# Designing a minibinder against Enhancer of rudimentary homolog

A tyrosine on a strand of Enhancer of rudimentary homolog offers a binder both an aromatic ring to lean against and a backbone to pair with.

Target: MSHTILLVQPTKRPEGRTYADYESVNECMEGICKMYEEHLKRMDHISPSITYGISQLFDFIDDLADLSCLVYRADIQTYQPYDKDWIKEKIYVLLCWQAQQARK

Starting binder: MPRRITIDFRLGDLEVEVTLQRFKSSSGDFRWLPVLVEADEDDDDFTQKDTAEMIAAAWLALGDMDAFEEAIFEAFLARRRRQQ

Predicted structure:
């Protein structure tokens, strides 16, 4: 699995930037979903659980001023940067796989 | 303007070389993103957590792309002059 660094800029102000790192791309994508779930929990103090559609998650991502993913590439010994569109694709694939596994 | 540059950077007491890659964000704006951090010494004790912290520190120091792009280019030119 490839070490993955997530760089988050919530607003246009650079002072609000934060980061996280993960052991794999899939763990990073799960981390983004968790970040959105925490956002939703702050908005809904009553419900013990959170549900959302993928379009709501993608709107949240689009509203971030910047979101970038750095994936380590052993063949070139550097991190490869990826943008929001790539991230959305990876999240979609992950969520589809998880839904398929739950049916079993 | 080159797609990648390497600059000398000080993170606390540690001197490192940071490789920056010019990256087009989803908004269409270009940014410099740190894609590699290397220590000047032959010691490679850095963990993945250390690497992420150093990359994040470089990213935080870069600031606004427009103002920093000019500063990065000048640092690149200055480094080339020192090596001639």
């Amino acid at each position: 699995m490839s070490h993955t660094i997530l760089l988050v800029q919530p607003t246009k102000r650079p002072e609000g930037r934060t980061y996280a790192d993960y052991e794999s791309v899939n763990e990073c994508m799960e981390g983004i979903c968790k970040m959105y779930e925490e956002h939703l929990k702050r908005m809904d103090h009553i419900s013990p659980s959170i549900t959302y559609g993928i379009s709501q998650l993608f709107d949240f991502i689009d509203d971030l001023a910047d979101l970038s993913c750095l994936v380590y590439r052993a063949d070139i010994q550097t991190y490869q940067p990826y943008d929001k569109d790539w991230i959305k694709e990876k999240i979609y694939v992950l969520l589809c796989w998880q839904a398929q596994q739950a049916r079993k | 303007m080159p797609r990648r540059i390497t600059i000398d950077f000080r993170l606390g007491d540690l001197e490192v070389e940071v490789t920056l890659q010019r990256f087009k964000s989803s908004s269409g704006d270009f940014r410099w993103l740190p894609v590699l951090v290397e220590a000047d010494e032959d010691d490679d004790d850095f963990t993945q957590k250390d690497t992420a912290e150093m990359i994040a520190a470089a990213w935080l120091a870069l600031g606004d792309m427009d103002a920093f792009e000019e500063a990065i280019f000048e640092a690149f030119l200055a480094r080339r002059r020192r090596q001639q």

Structures and binding effects here are model predictions, not experimental findings.

Initially, the binder's third strand pairs with that tyrosine, target Tyr79, while its first helix lies across target Ile5, Leu7, Arg17 and Tyr19. Each variant makes swaps in the baseline, the best binder so far.

## Lysine 24 to arginine, glutamine 48 to proline

Q: What do these swaps do?

A: They are predicted to be harmless, and the baseline stays. Position 24 remains positive and still grazes target Asp83. Proline, in the first helix, meets target His3 as glutamine did.

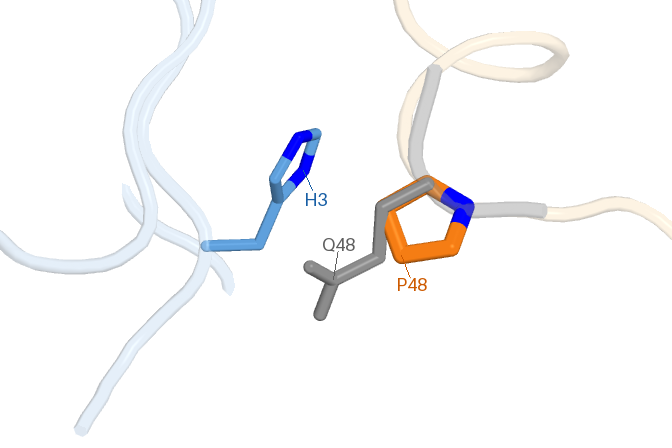
Glutamine 48 to proline by target His3, with the old side chain gray, the new orange and the target blue. These views use one predicted model apiece and draw its polar contacts as dashes; only those that persist from model to model count as bonds in the text.

## Glutamine 48 to proline, glutamate 69 to arginine, arginine 79 to glutamate

Q: How does proline fare alongside two charge reversals?

A: The variant ties in silico and is not kept. Both reversals lie on the second helix, clear of the target. Proline retains target His3, though binder Ile55 leaves target Ile5.

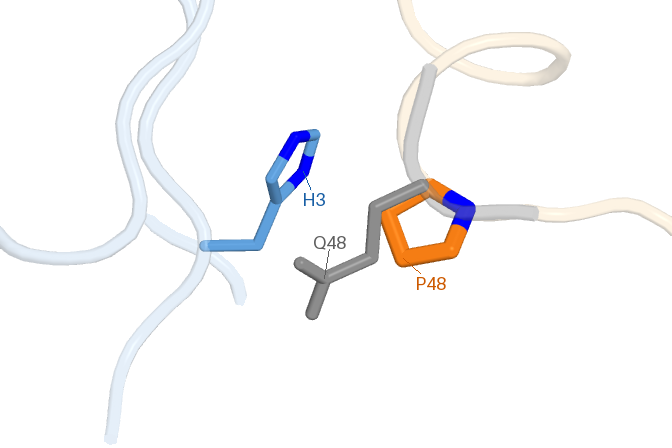
Glutamine 48 to proline beside target His3.

## Leucine 33 to aspartate, lysine 49 to arginine, glutamate 53 to aspartate

Q: How does this trio compare?

A: It underperforms badly in silico and is dropped. Arg49 preserves the salt bridge to target Asp21, and Asp53 gains a hydrogen bond to target Tyr19. On the third strand, however, Asp33 loses leucine's light contact with target Leu7, Ser68 and Leu70. Charge beside this largely nonpolar patch is a plausible cost.

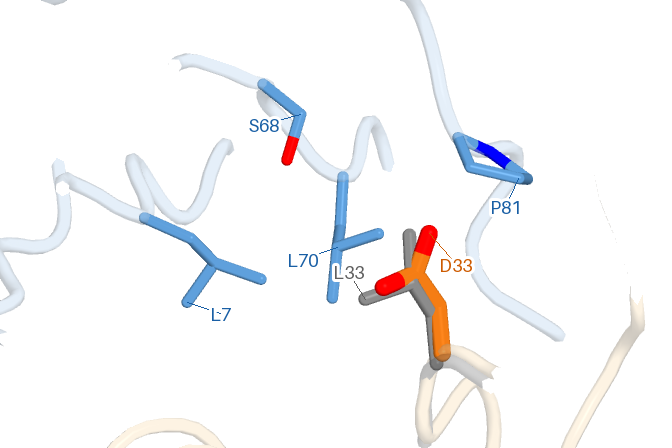
Leucine 33 to aspartate near target Leu7, Ser68, Leu70 and Pro81.

## Threonine 51 to tryptophan, alanine 52 to leucine

Q: What follows from enlarging neighboring helix residues?

A: The pair is predicted to be very harmful and is discarded. Thr51 rested against target Tyr79, and Ala52 against target Ile5 and Asp21. No reliable complex emerges, perhaps because the added bulk keeps the helix from settling.

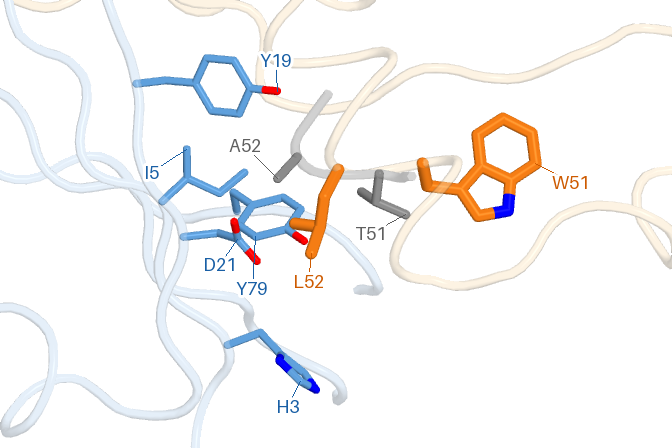
Threonine 51 to tryptophan and alanine 52 to leucine near target Ile5, Asp21 and Tyr79.

## Serine 25 to arginine, arginine 31 to glutamine, tryptophan 59 to leucine

Q: What is the combined effect?

A: This variant underperforms severely in silico and is rejected. Its placement is uncertain. Ser25 had no lasting contact, Arg31 formed a salt bridge with target Asp66, and Trp59 covered target Leu7, Val8 and Arg17. Losing that broad ring may matter most, but it is not tested alone.

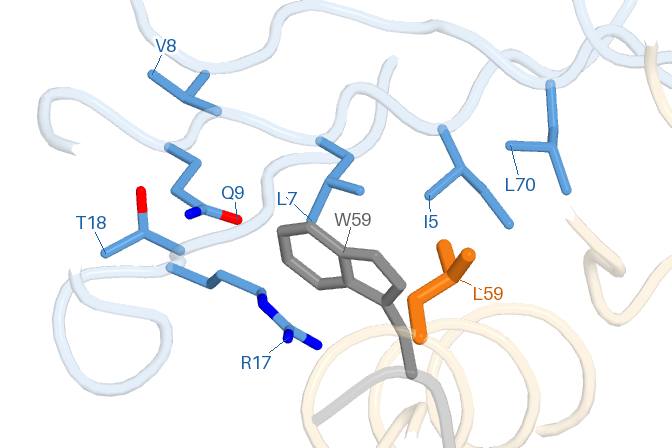
Tryptophan 59 to leucine near target Leu7, Val8 and Arg17.

## Arginine 31 to glutamine, lysine 49 to histidine, isoleucine 55 to tyrosine

Q: Where does this combination land?

A: It underperforms in silico, so the baseline stands. Salt bridges to target Asp66 and Asp21 become hydrogen bonds. Tyr55 keeps target Ile5 and Tyr79 and adds Leu70. Weaker charge pairing or crowding could outweigh that gain.

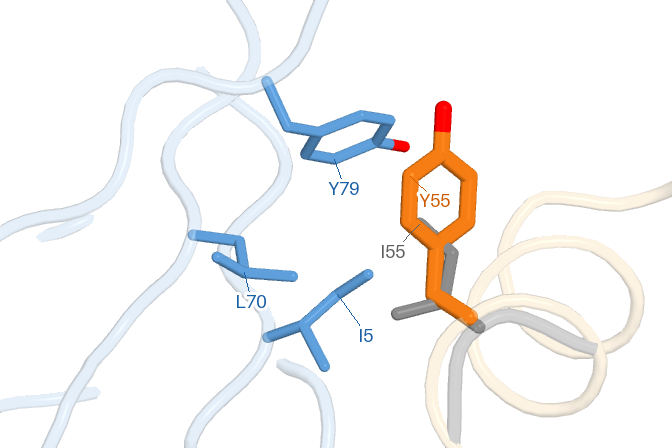
Isoleucine 55 to tyrosine among target Ile5, Leu70 and Tyr79.

## Phenylalanine 23 to methionine, lysine 49 to tyrosine, alanine 56 to glutamine

Q: Do these swaps shift the prediction?

A: They are predicted to be harmless, but are not kept. Met23, on the second strand, still covers target Pro81, Tyr82 and Asp83, and Gln56 stays against target Tyr19. The Asp21 salt bridge and Tyr79 backbone pairing disappear, possibly offset by binder Trp59 reaching target Gln9 and Thr18.

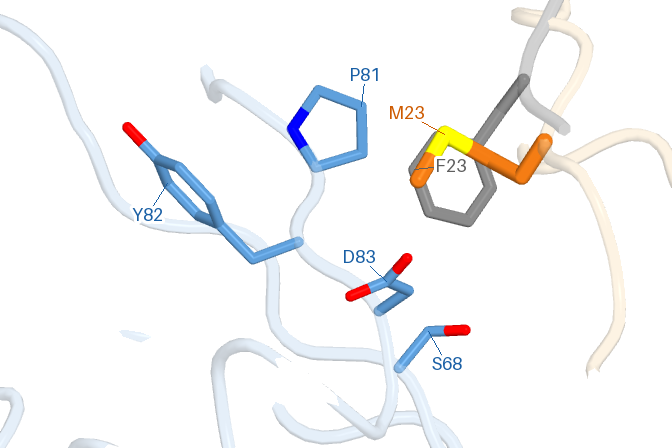
Phenylalanine 23 to methionine by target Pro81, Tyr82 and Asp83.

## Serine 26 to arginine, valine 35 to alanine, leucine 60 to glutamine

Q: How do swaps in loop, strand and helix add up?

A: The set is predicted to be harmful and is dropped. Arg26 gains a salt bridge to target Asp85. Ala35 keeps the backbone pairing but loses valine's packing against target Tyr79 and Pro81, while Gln60 gives up leucine's packing and backbone bond with target Arg17. Reduced nonpolar contact is a likely cause.

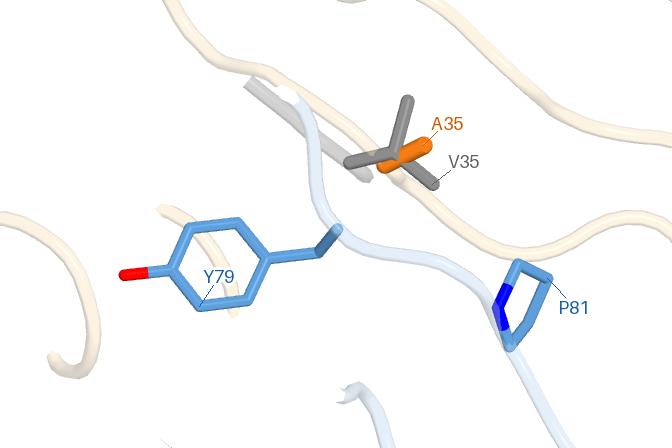
Valine 35 to alanine beside target Tyr79 and Pro81.

## Arginine 4 to lysine, lysine 49 to arginine, leucine 60 to methionine

Q: What comes of three conservative swaps?

A: They perform level with the baseline in silico, leaving it in place. Lys4 still skims target Thr78, and Arg49 loses the salt bridge to target Asp21. Met60, nonpolar like leucine, holds target Arg17 and adds Thr18.

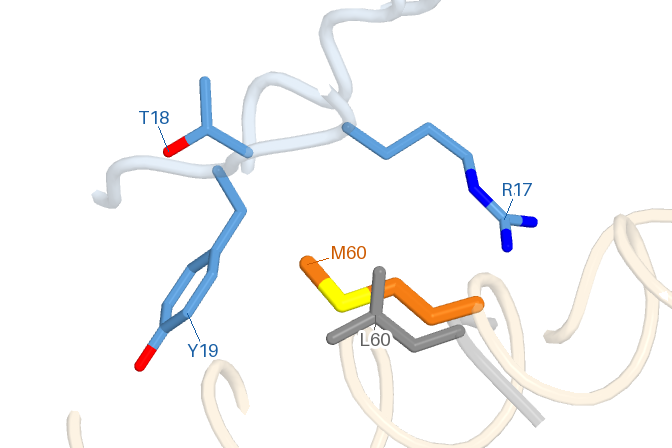
Leucine 60 to methionine near target Arg17, Thr18 and Tyr19.

## Alanine 58 to valine, glycine 63 to proline

Q: How do these first-helix swaps fare?

A: The variant outperforms in silico and becomes the baseline. Position 58 stays off the target. Glycine only brushed target Arg17, whereas proline's ring sits against Pro14 and Arg17. Added contact or a stiffer backbone may help, though valine could contribute.

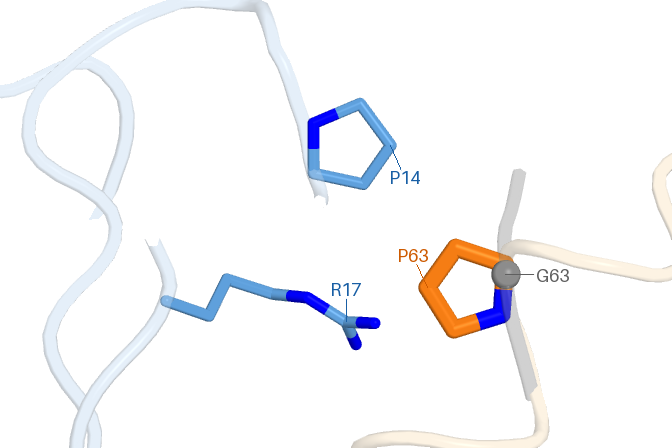
Glycine 63 to proline beside target Pro14 and Arg17.

## Glutamine 48 to asparagine, threonine 51 to serine, glutamate 53 to methionine

Q: What do these helix swaps change?

A: They are predicted to be neutral and are not adopted. The shorter Asn48 and Ser51 still reach target His3 and Tyr79, respectively. Position 53 remains at the fringe of target Tyr19.

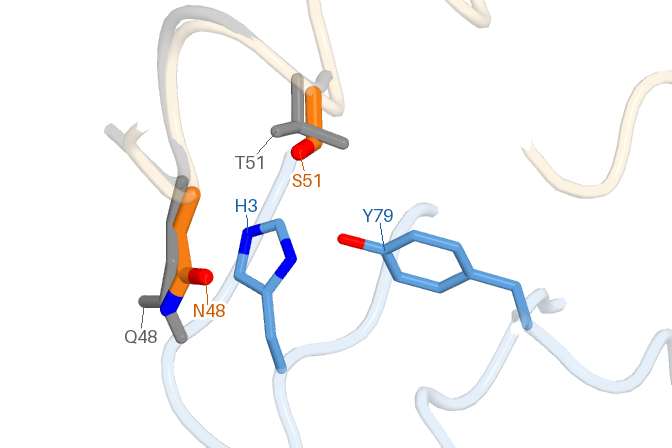
Glutamine 48 to asparagine and threonine 51 to serine by target His3 and Tyr79.

## Arginine 4 to isoleucine, glutamine 48 to proline

Q: How does this pairing compare?

A: It matches the baseline in silico without replacing it. Ile4, on the first strand, sheds arginine's faint contacts around target Thr78. Pro48 keeps target His3 and adds a backbone hydrogen bond to it.

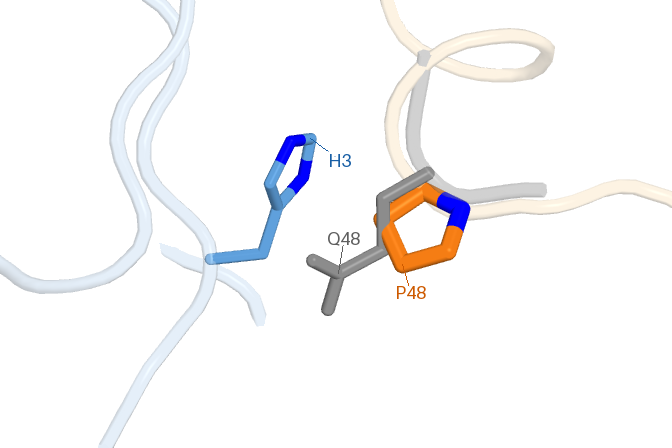
Glutamine 48 to proline next to target His3.

## Phenylalanine 23 to tyrosine, alanine 52 to tyrosine

Q: What do two tyrosines do?

A: They are predicted to be harmful and are discarded. Tyr23 trades target Pro81 and Tyr82 for Ser68. Tyr52 adds target His3 and Tyr19, but binder Lys49, Thr51 and Leu60 lose interactions, suggesting that the ring displaces the helix.

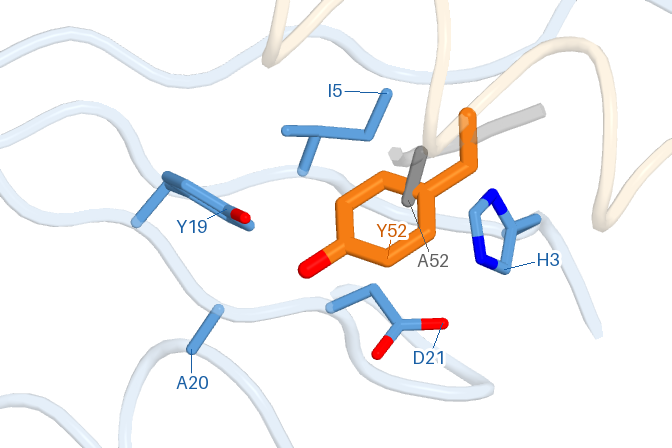
Alanine 52 to tyrosine among target His3, Ile5, Tyr19 and Asp21.

## Arginine 4 to histidine, lysine 24 to arginine

Q: What is the effect of these strand swaps?

A: Both together are predicted to be harmless, and the baseline remains. His4 loses marginal contacts around target Thr78, and Arg24 still grazes target Asp83. Binder Leu60 loses its backbone bond to target Arg17 without evident cost.

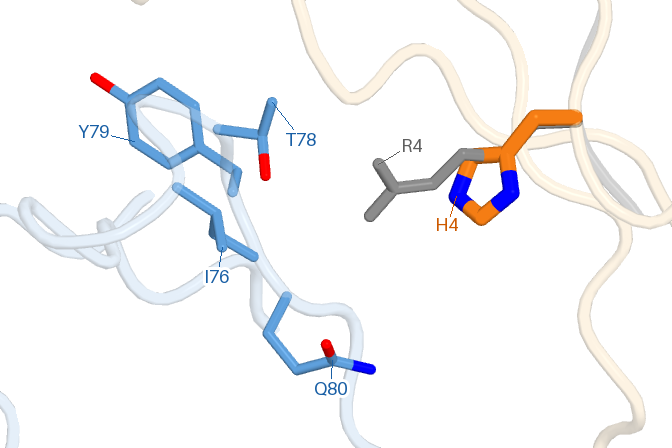
Arginine 4 to histidine near target Ile76, Thr78, Tyr79 and Gln80.

## Leucine 33 to phenylalanine, leucine 36 to isoleucine, lysine 49 to valine

Q: How do three nonpolar replacements fare?

A: They underperform heavily in silico and are rejected. Ile36 keeps target Thr78, and Val49 drops a salt bridge that seemed dispensable earlier. Phe33 presses against target Leu7, Ser68, Leu70 and Pro81, while binder Val35 loses target Pro81 and binder Pro63 loses target Pro14. The ring may wedge the partners apart.

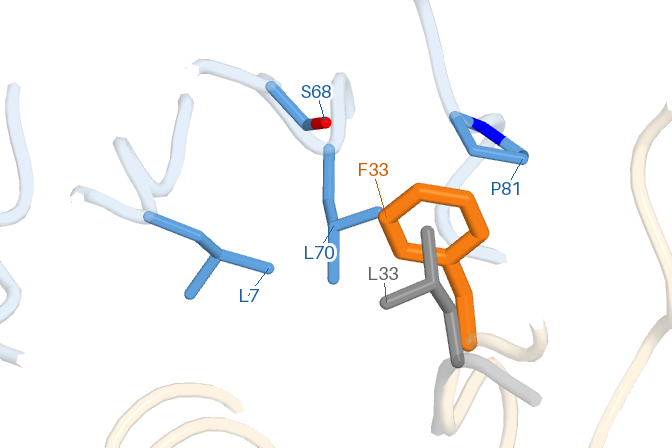
Leucine 33 to phenylalanine among target Leu7, Ser68, Leu70 and Pro81.

## Leucine 36 to alanine, alanine 56 to glutamate

Q: What results from this pair?

A: It is predicted to be harmful and is set aside. Ala36 nearly loses target Thr78. Glu56 keeps target Tyr19 but brings negative charge near target Asp21, whose salt bridge with binder Lys49 breaks. Since glutamine was tolerated here, repulsion seems likelier than bulk.

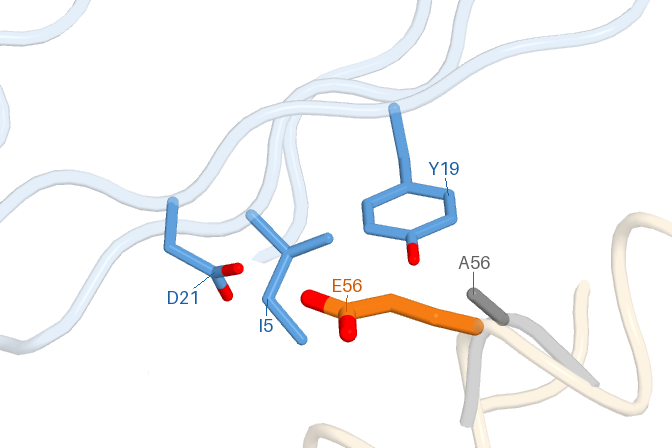
Alanine 56 to glutamate near target Ile5, Tyr19 and Asp21.

## Arginine 4 to isoleucine, phenylalanine 23 to tryptophan, proline 63 to glutamate

Q: How does this set compare?

A: It is predicted to be helpful and becomes the baseline. Ile4 leaves the target, and Glu63 only skims target Pro14 and Arg17, so proline's packing appears unnecessary. Trp23 spreads a larger ring over phenylalanine's partners, target Pro81, Tyr82 and Asp83, and binder Ser26 gains hydrogen bonds to target Asp66. Either could help, but no swap is isolated.

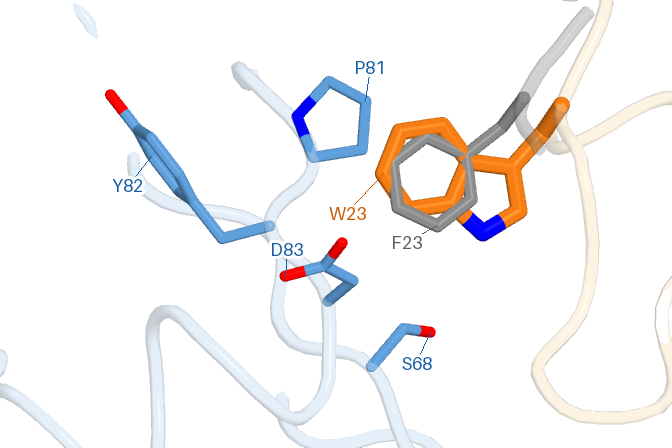
Phenylalanine 23 to tryptophan by target Pro81, Tyr82 and Asp83.

## What the target wants

That variant is the overall best, with a confidently predicted interface. It carries Ile4, Trp23, Val58 and Glu63.

Final binder: MPRIITIDFRLGDLEVEVTLQRWKSSSGDFRWLPVLVEADEDDDDFTQKDTAEMIAAVWLALEDMDAFEEAIFEAFLARRRRQQ

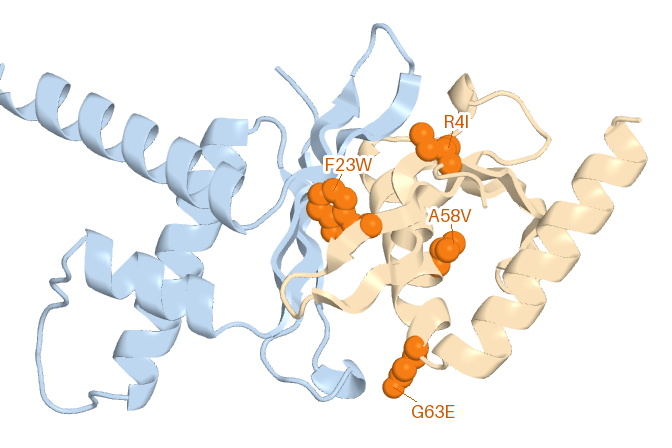
The final complex, with the target pale blue, the binder pale orange and changed side chains as orange spheres.

The predictions favor a largely nonpolar interface, although grouped swaps leave individual roles inferred. On the binder's strands, they favor Val35 paired with target Tyr79, leucines at 33 and 36, and a large hydrophobic residue at 23 over target Pro81. In the loop, Ser26 supplies hydrogen bonds to target Asp66.

Along the helix, they favor small residues at 51 and 52, Ile55 against target Ile5 and Tyr79, Trp59 over target Leu7 and Arg17, and leucine or methionine at 60. Binder positions 4, 24, 48 and 49 are more forgiving.

The modelled results argue against bulk at 51 and 52, charge or a ring at 33, trimming 35, 36 or 59, and negative charge near target Asp21.